# Fitting an antibody to a DMP19 domain

One asparagine, set in a helix, draws contacts from both chains of our starting antibody Fv. It belongs to the target, DNA mimic protein DMP19 C-terminal domain-containing protein. All structures and binding outcomes here are computed by a structure prediction model, so they are educated guesses, not measured results.

Target: MIKSMRRGTIINRILSLFGFSERTKQNNSNKSIYASLTEQIIDTTSDDLLLQIIFANLSDKLQSGAYNKQYETVTSWNKSRQAIYMICQLEAEVNNGGYDQFYFNNSGLFYKDLPDALKLIGATKFADLTERANNAFEKEKLKIDEHPDGITEGFNKYIENLPLYKFDIEFYKLNQNKNLQQLQINYIRKNKKEFID

Starting antibody: VH: QITLKESGPTLVKPTQTLTLTCTFSGFPLNRPRIKLSWIRQPPGKALEWLASIQAYDFKQYNPSLKSRLTVTKDTSKNQVVLTMTNMDPVDTATYYCARKDDYSFDYWGQGTLVTVSS VL: DIQMTQSPSSLSTSVGDRVTITCRASQDFFSKPAWYQQKPGKAPKLLIYDTSKLQSGVASRFSGSGSGTDFTFTISSLQPEDVATYFCQQHNFNRFTFGQGTKLEIK

Numbering is sequential along each chain. Antibody residues are marked heavy or light; the rest, like that asparagine, Asn96, are the target's. Each candidate is compared with the working design, the best so far, and only improvements carry forward.

## 1. Light F30G

In CDR-L1, light Phe30 rests against Phe55, Gln89 and Ala92. What happens to binding with glycine there?

It is predicted to deteriorate. The antibody cannot be placed reliably, plausibly because glycine offers none of the ring's packing surface.

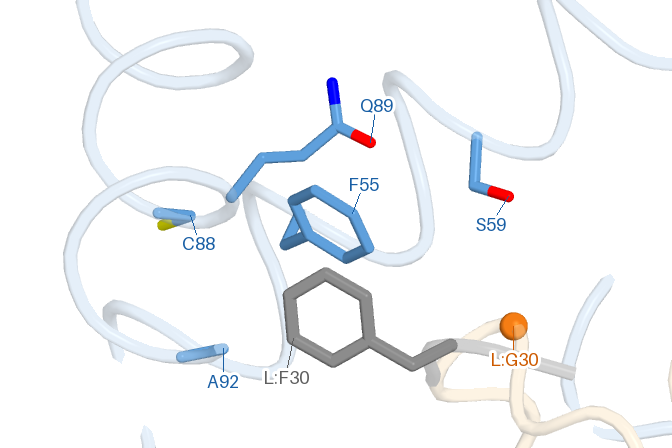
Light F30G near target Phe55, Gln89 and Ala92, with the old residue gray, the new orange and the target blue. The close-ups each come from a single predicted structure, whose polar contacts are dashed; only those that persist from model to model count as bonds in the text.

## 2. Heavy P32W

Heavy Pro32, in CDR-H1, lies against Gly97. Does tryptophan improve or worsen binding?

It worsens predicted binding sharply. No dependable arrangement emerges; a spot so near the target's backbone may lack room for tryptophan.

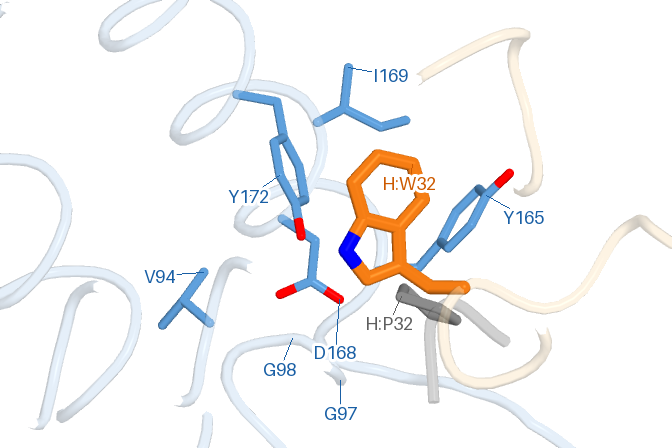
Heavy P32W near target Gly97, Asp168 and Tyr172.

## 3. Heavy R33D

Neighboring heavy Arg33 only grazes Gly97, Gln101 and Phe104. Does an aspartate variant outperform the working design?

No, it is predicted to underperform badly. Its placement is uncertain, but this acidic site may repel another negative charge.

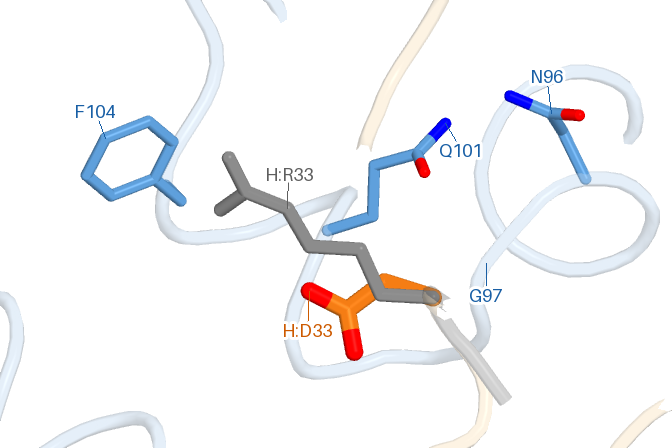
Heavy R33D near target Gly97, Gln101 and Phe104.

## 4. Heavy K35W + heavy F58Y

Heavy Lys35 hydrogen-bonds to the backbone of Asn95 and Asn96, while heavy Phe58 in CDR-H2 leans on Asn95 and Tyr172. How does binding respond to these mutations?

It is expected to weaken. The tryptophan keeps only the Asn96 bond, the tyrosine keeps only Tyr172, and a shift pulls light Phe93 off Gln52. Losing these Asn95 contacts may contribute.

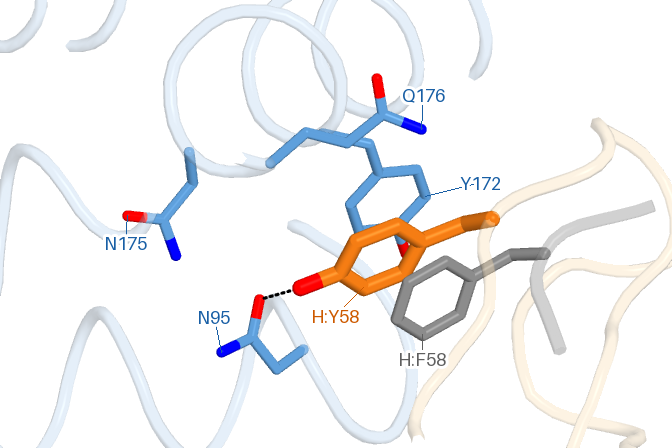
Heavy F58Y near target Asn95 and Tyr172.

## 5. Heavy R31K + light F30G

Heavy Arg31 in CDR-H1 forms a salt bridge with Asp100 and touches Glu160; light Phe30 covers the Phe55 patch. Does this pair of mutations help or hurt?

It hurts predicted binding. The antibody shifts, the lysine merely brushes Glu160, Leu162 and Tyr165, and the glycine holds nothing steadily. Either the missing bridge or the missing ring could be responsible.

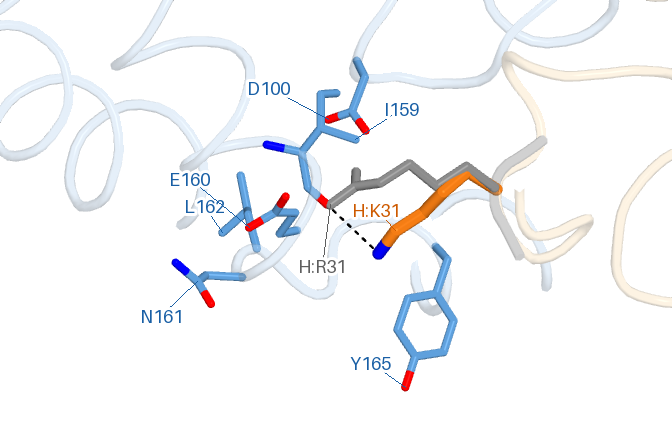
Heavy R31K near target Asp100 and Glu160.

## 6. Heavy P32Y + light Q27N

Heavy Pro32 meets Gly97, and light Gln27 in CDR-L1 skims Tyr34 and Gln52. Does this candidate beat the working design?

No, its predicted binding is far worse, with no reliable placement. The echo of heavy P32W suggests crowding, though the light mutation may contribute.

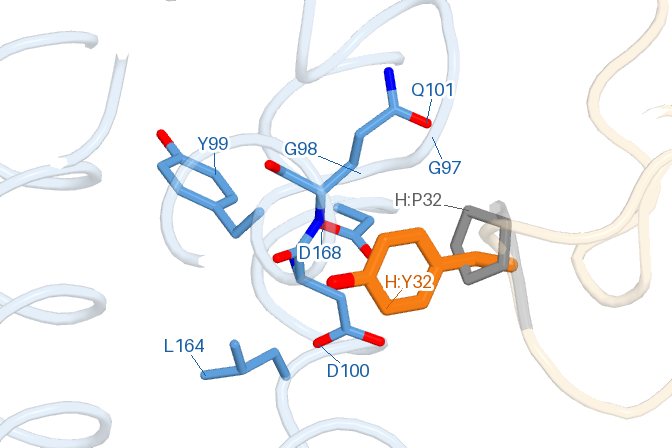
Heavy P32Y near target Gly97 and Gly98.

## 7. Light Q27D + light K32N

Light Gln27 is peripheral, but light Lys32, in the same loop, forms a salt bridge with Glu93. What happens when both change?

Predicted binding deteriorates. The antibody sits differently, with the aspartate unengaged and the asparagine just reaching Ser16. Removing Glu93's positive partner is a plausible cost.

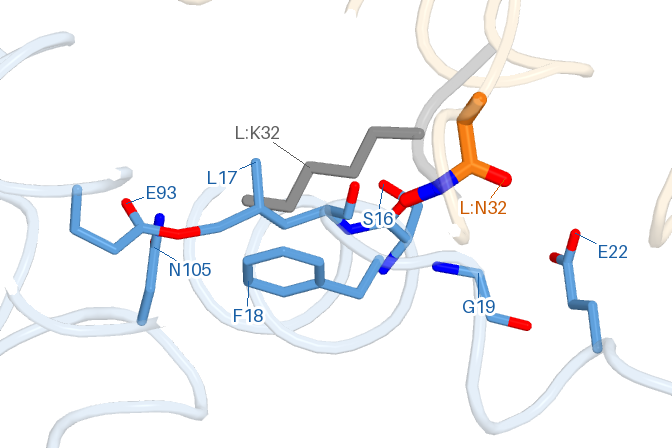
Light K32N with target Ser16 and Glu93.

## 8. Light F30W + light F96M

Light Phe30 lies on the Phe55 patch, and light Phe96 in CDR-L3 grazes the target's Asn96. Do these mutations improve or worsen binding?

Neither; the prediction looks neutral. Tryptophan keeps the old contacts and adds Glu93, suggesting another aromatic can serve. Methionine finds no steady partner, and light Asn94 slips off Asn95.

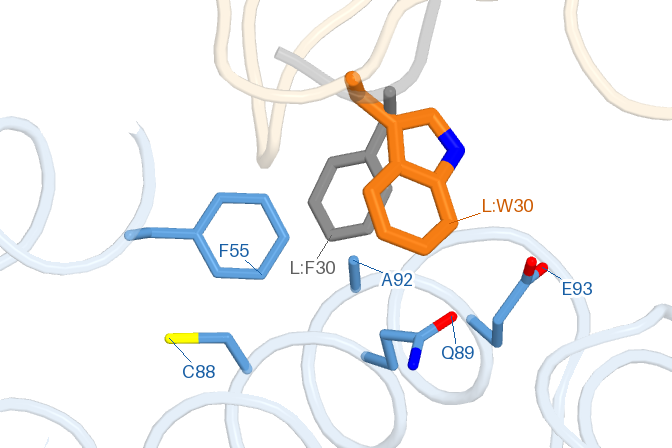
Light F30W near target Phe55, Gln89, Ala92 and Glu93.

## 9. Heavy R33N + heavy Y56W

Heavy Arg33 lightly touches the Gln101 area, while heavy Tyr56 in CDR-H2 presses against Tyr165 and Ile169. Does this variant outperform the working design?

No, it is expected to fall far behind. Its contacts are uncertain; losing the arginine's charge again is one suspect, tryptophan's bulk another.

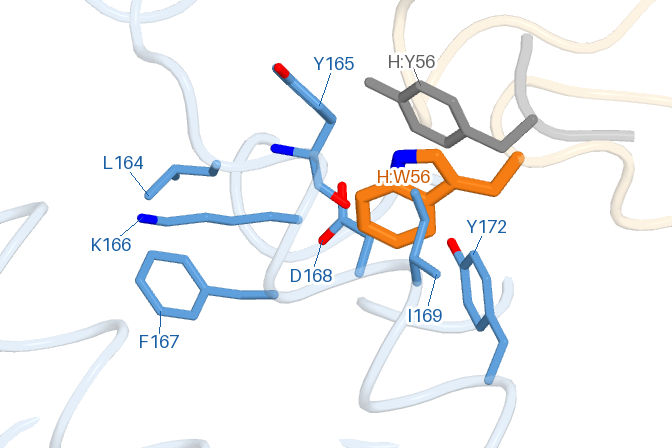
Heavy Y56W near target Tyr165 and Ile169.

## 10. Light F30S + light K32L

Light Phe30 supplies packing around Phe55, and light Lys32 pairs with Glu93. What becomes of binding without them?

It is predicted to decline. Serine makes no lasting contact, leucine only brushes Ser16, and heavy Tyr103 loses its packing against Glu93. These losses apparently outweigh gains elsewhere, including heavy Arg31 reaching Leu162.

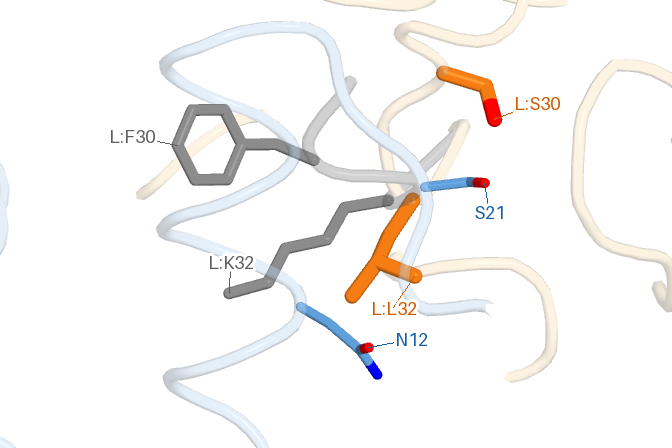
Light F30S + light K32L with target Asn12 and Ser21.

## 11. Light F29Y + light F96Y

Light Phe29 in CDR-L1 sits against Phe55, and light Phe96 skims the target's Asn96. Does adding a hydroxyl to each help or hurt?

It is expected to hurt, and the modelled placement becomes unreliable. Burying an unpaired hydroxyl can be costly, but no contacts confirm that explanation.

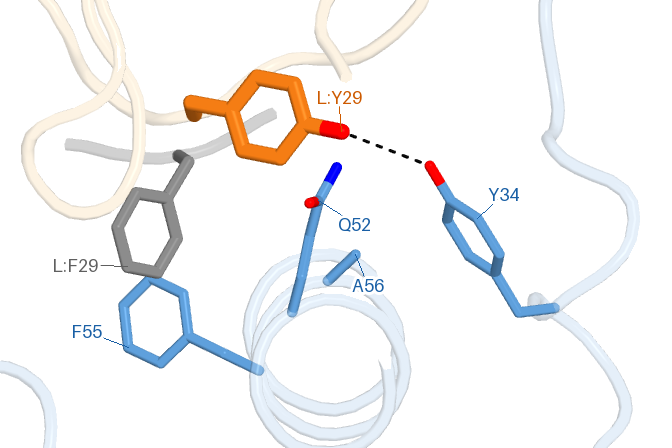
Light F29Y near target Gln52 and Phe55.

## 12. Heavy D102G

Heavy Asp102 in CDR-H3 hydrogen-bonds to Gln101, Asn105 and, through its backbone, Asn96. It also sits near negatively charged Glu93. Does glycine outperform it?

Yes, in the prediction, and heavy D102G joins the working design. The backbone bond survives, and heavy Arg33 now bonds to Gln101. Relief from charge repulsion may outweigh the losses, which include heavy Lys100's bond to Asn96 and light Phe30's contacts with Gln89 and Ala92.

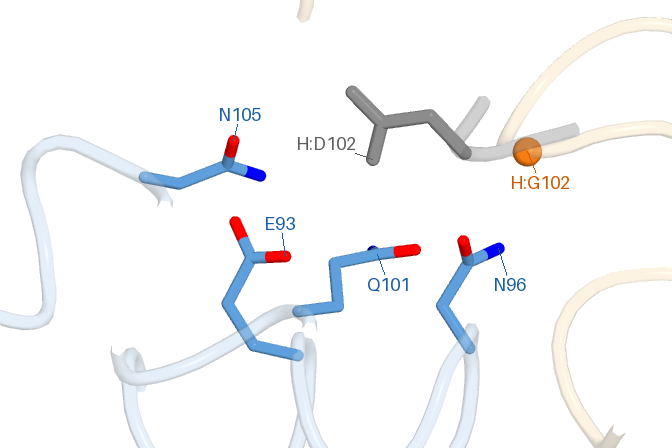
Heavy D102G near target Glu93, Asn96, Gln101 and Asn105.

## 13. Heavy K100Y + light F30W

Heavy Lys100 in CDR-H3 now just grazes Asn96, while light Phe30 meets Phe55 and Leu62. What happens with bulkier residues at both?

Predicted binding deteriorates severely, and no trustworthy arrangement appears. Light F30W was tolerated in an earlier pairing, so suspicion leans toward heavy K100Y.

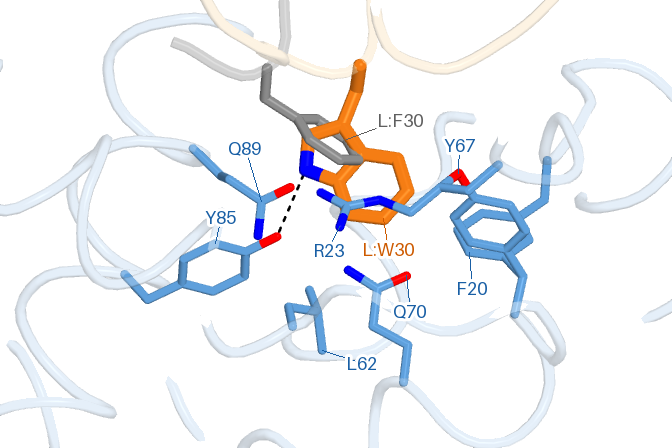
Light F30W near target Leu62, Tyr85 and Gln89.

## 14. Heavy P32A + heavy F58Q

Heavy Pro32 touches Gly97; heavy Phe58 touches Asn95 and Tyr172. Does this pair of mutations improve or worsen binding?

It improves predicted binding, and both mutations stay. Alanine retains Gly97, glutamine retains Tyr172, and a shift lets light Asn94 nestle against Asn96 and hydrogen-bond to it. Smaller side chains may ease the fit, though neither mutation can claim the credit alone.

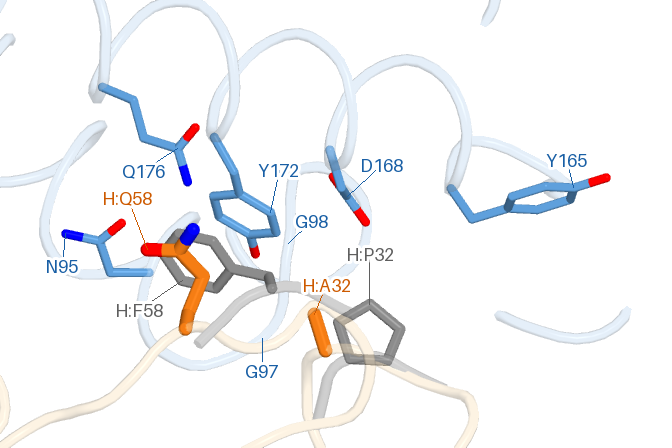
Heavy P32A + heavy F58Q near target Asn95, Gly97 and Tyr172.

## 15. Heavy K100H

Heavy Lys100 still makes only glancing contact with Asn96. Does histidine do better?

No, it is predicted to do far worse. Histidine finds no steady partner and the antibody docks differently. That faint contact hardly explains the drop, but lysine's charge or flexible reach may matter, and tyrosine lacks both too.

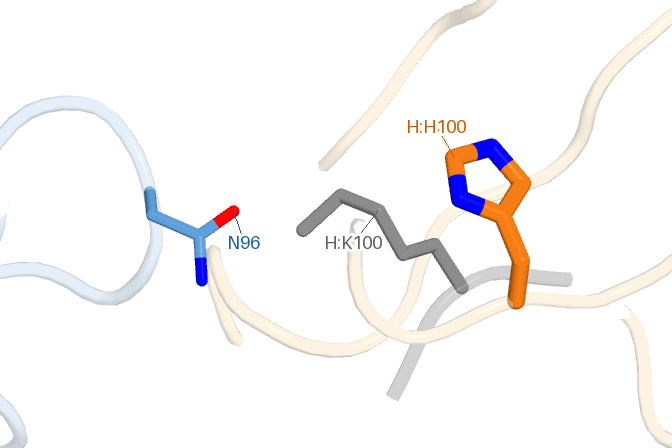
Heavy K100H with target Asn96.

## 16. Heavy Q54N + light K32Y

Heavy Gln54 in CDR-H2 now only brushes Tyr172, and light Lys32 no longer has a steady partner. What do these mutations do to binding?

They are predicted to improve it, and both are kept. Asparagine still brushes Tyr172, while tyrosine settles against Asn105. Heavy Ala32 moves from Gly97 to Tyr172, and heavy Gln58 bonds to Asn95's backbone. Together these gains may outweigh the Asn96 bonds lost by heavy Lys35 and heavy Gly102.

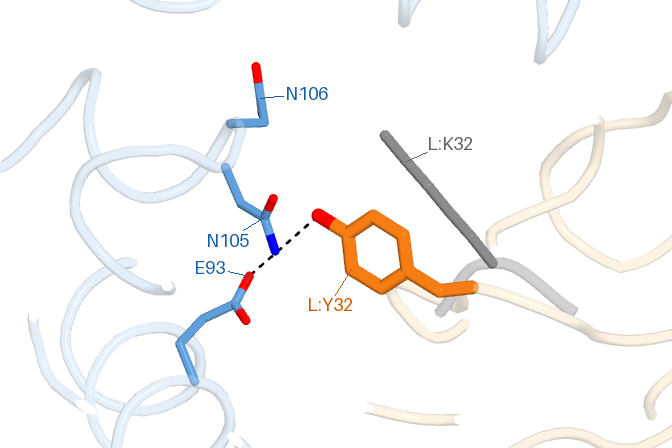
Light K32Y near target Glu93, Asn105 and Asn106.

## 17. Heavy R31K

Heavy Arg31 by now only skims Asp100 and Glu160. Is lysine better or worse?

Neither; predicted binding stays about level, so arginine remains. Lysine makes no steady contact, but there was presumably little left to lose.

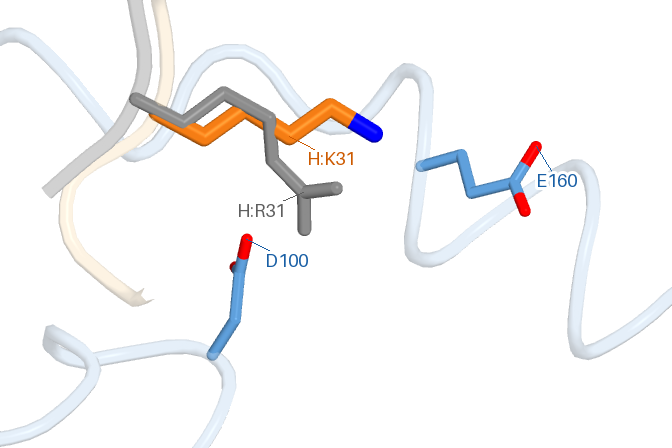
Heavy R31K with target Asp100 and Glu160.

## What this target wants

The best design combines heavy P32A + Q54N + F58Q + D102G with light K32Y. Its predicted binding is far better than the start's, with moderate confidence in the modelled interface.

Final antibody: VH: QITLKESGPTLVKPTQTLTLTCTFSGFPLNRARIKLSWIRQPPGKALEWLASINAYDQKQYNPSLKSRLTVTKDTSKNQVVLTMTNMDPVDTATYYCARKDGYSFDYWGQGTLVTVSS VL: DIQMTQSPSSLSTSVGDRVTITCRASQDFFSYPAWYQQKPGKAPKLLIYDTSKLQSGVASRFSGSGSGTDFTFTISSLQPEDVATYFCQQHNFNRFTFGQGTKLEIK

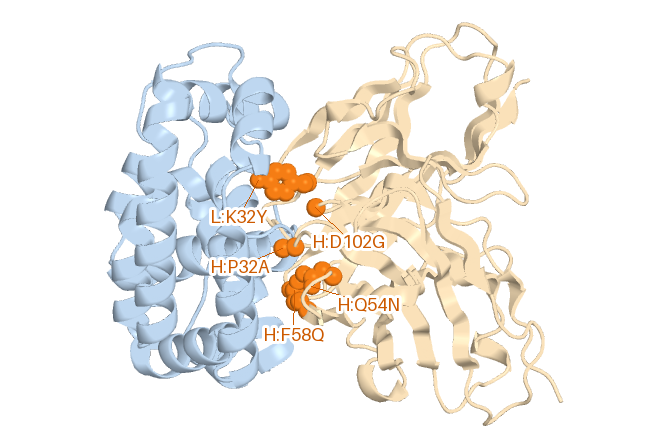
The final complex, with the target pale blue, the antibody pale orange and changed side chains as orange spheres.

The predictions favor hydrogen-bonding side chains at the center: heavy Lys35 and heavy Gln58 for Asn95, heavy Gln60 and heavy Lys100 for Asn96, heavy Tyr103 for Glu93, and heavy Arg33 for Gln101.

Around that center, they favor aromatic rings. Light Phe29, light Phe30 and light Phe93 gather around Phe55, light Tyr32 meets Asn105, and heavy Tyr56 covers Ile169 and Tyr172. Small residues suit heavy position 32, beside Asp168 and Tyr172, and heavy position 102.

They argue against large rings at heavy position 32, acids at heavy positions 33 and 102, and stripping the ring from light position 30. They also favor keeping heavy Arg33 and heavy Lys100: even when their contacts look faint, every candidate replacing either is predicted to bind far worse.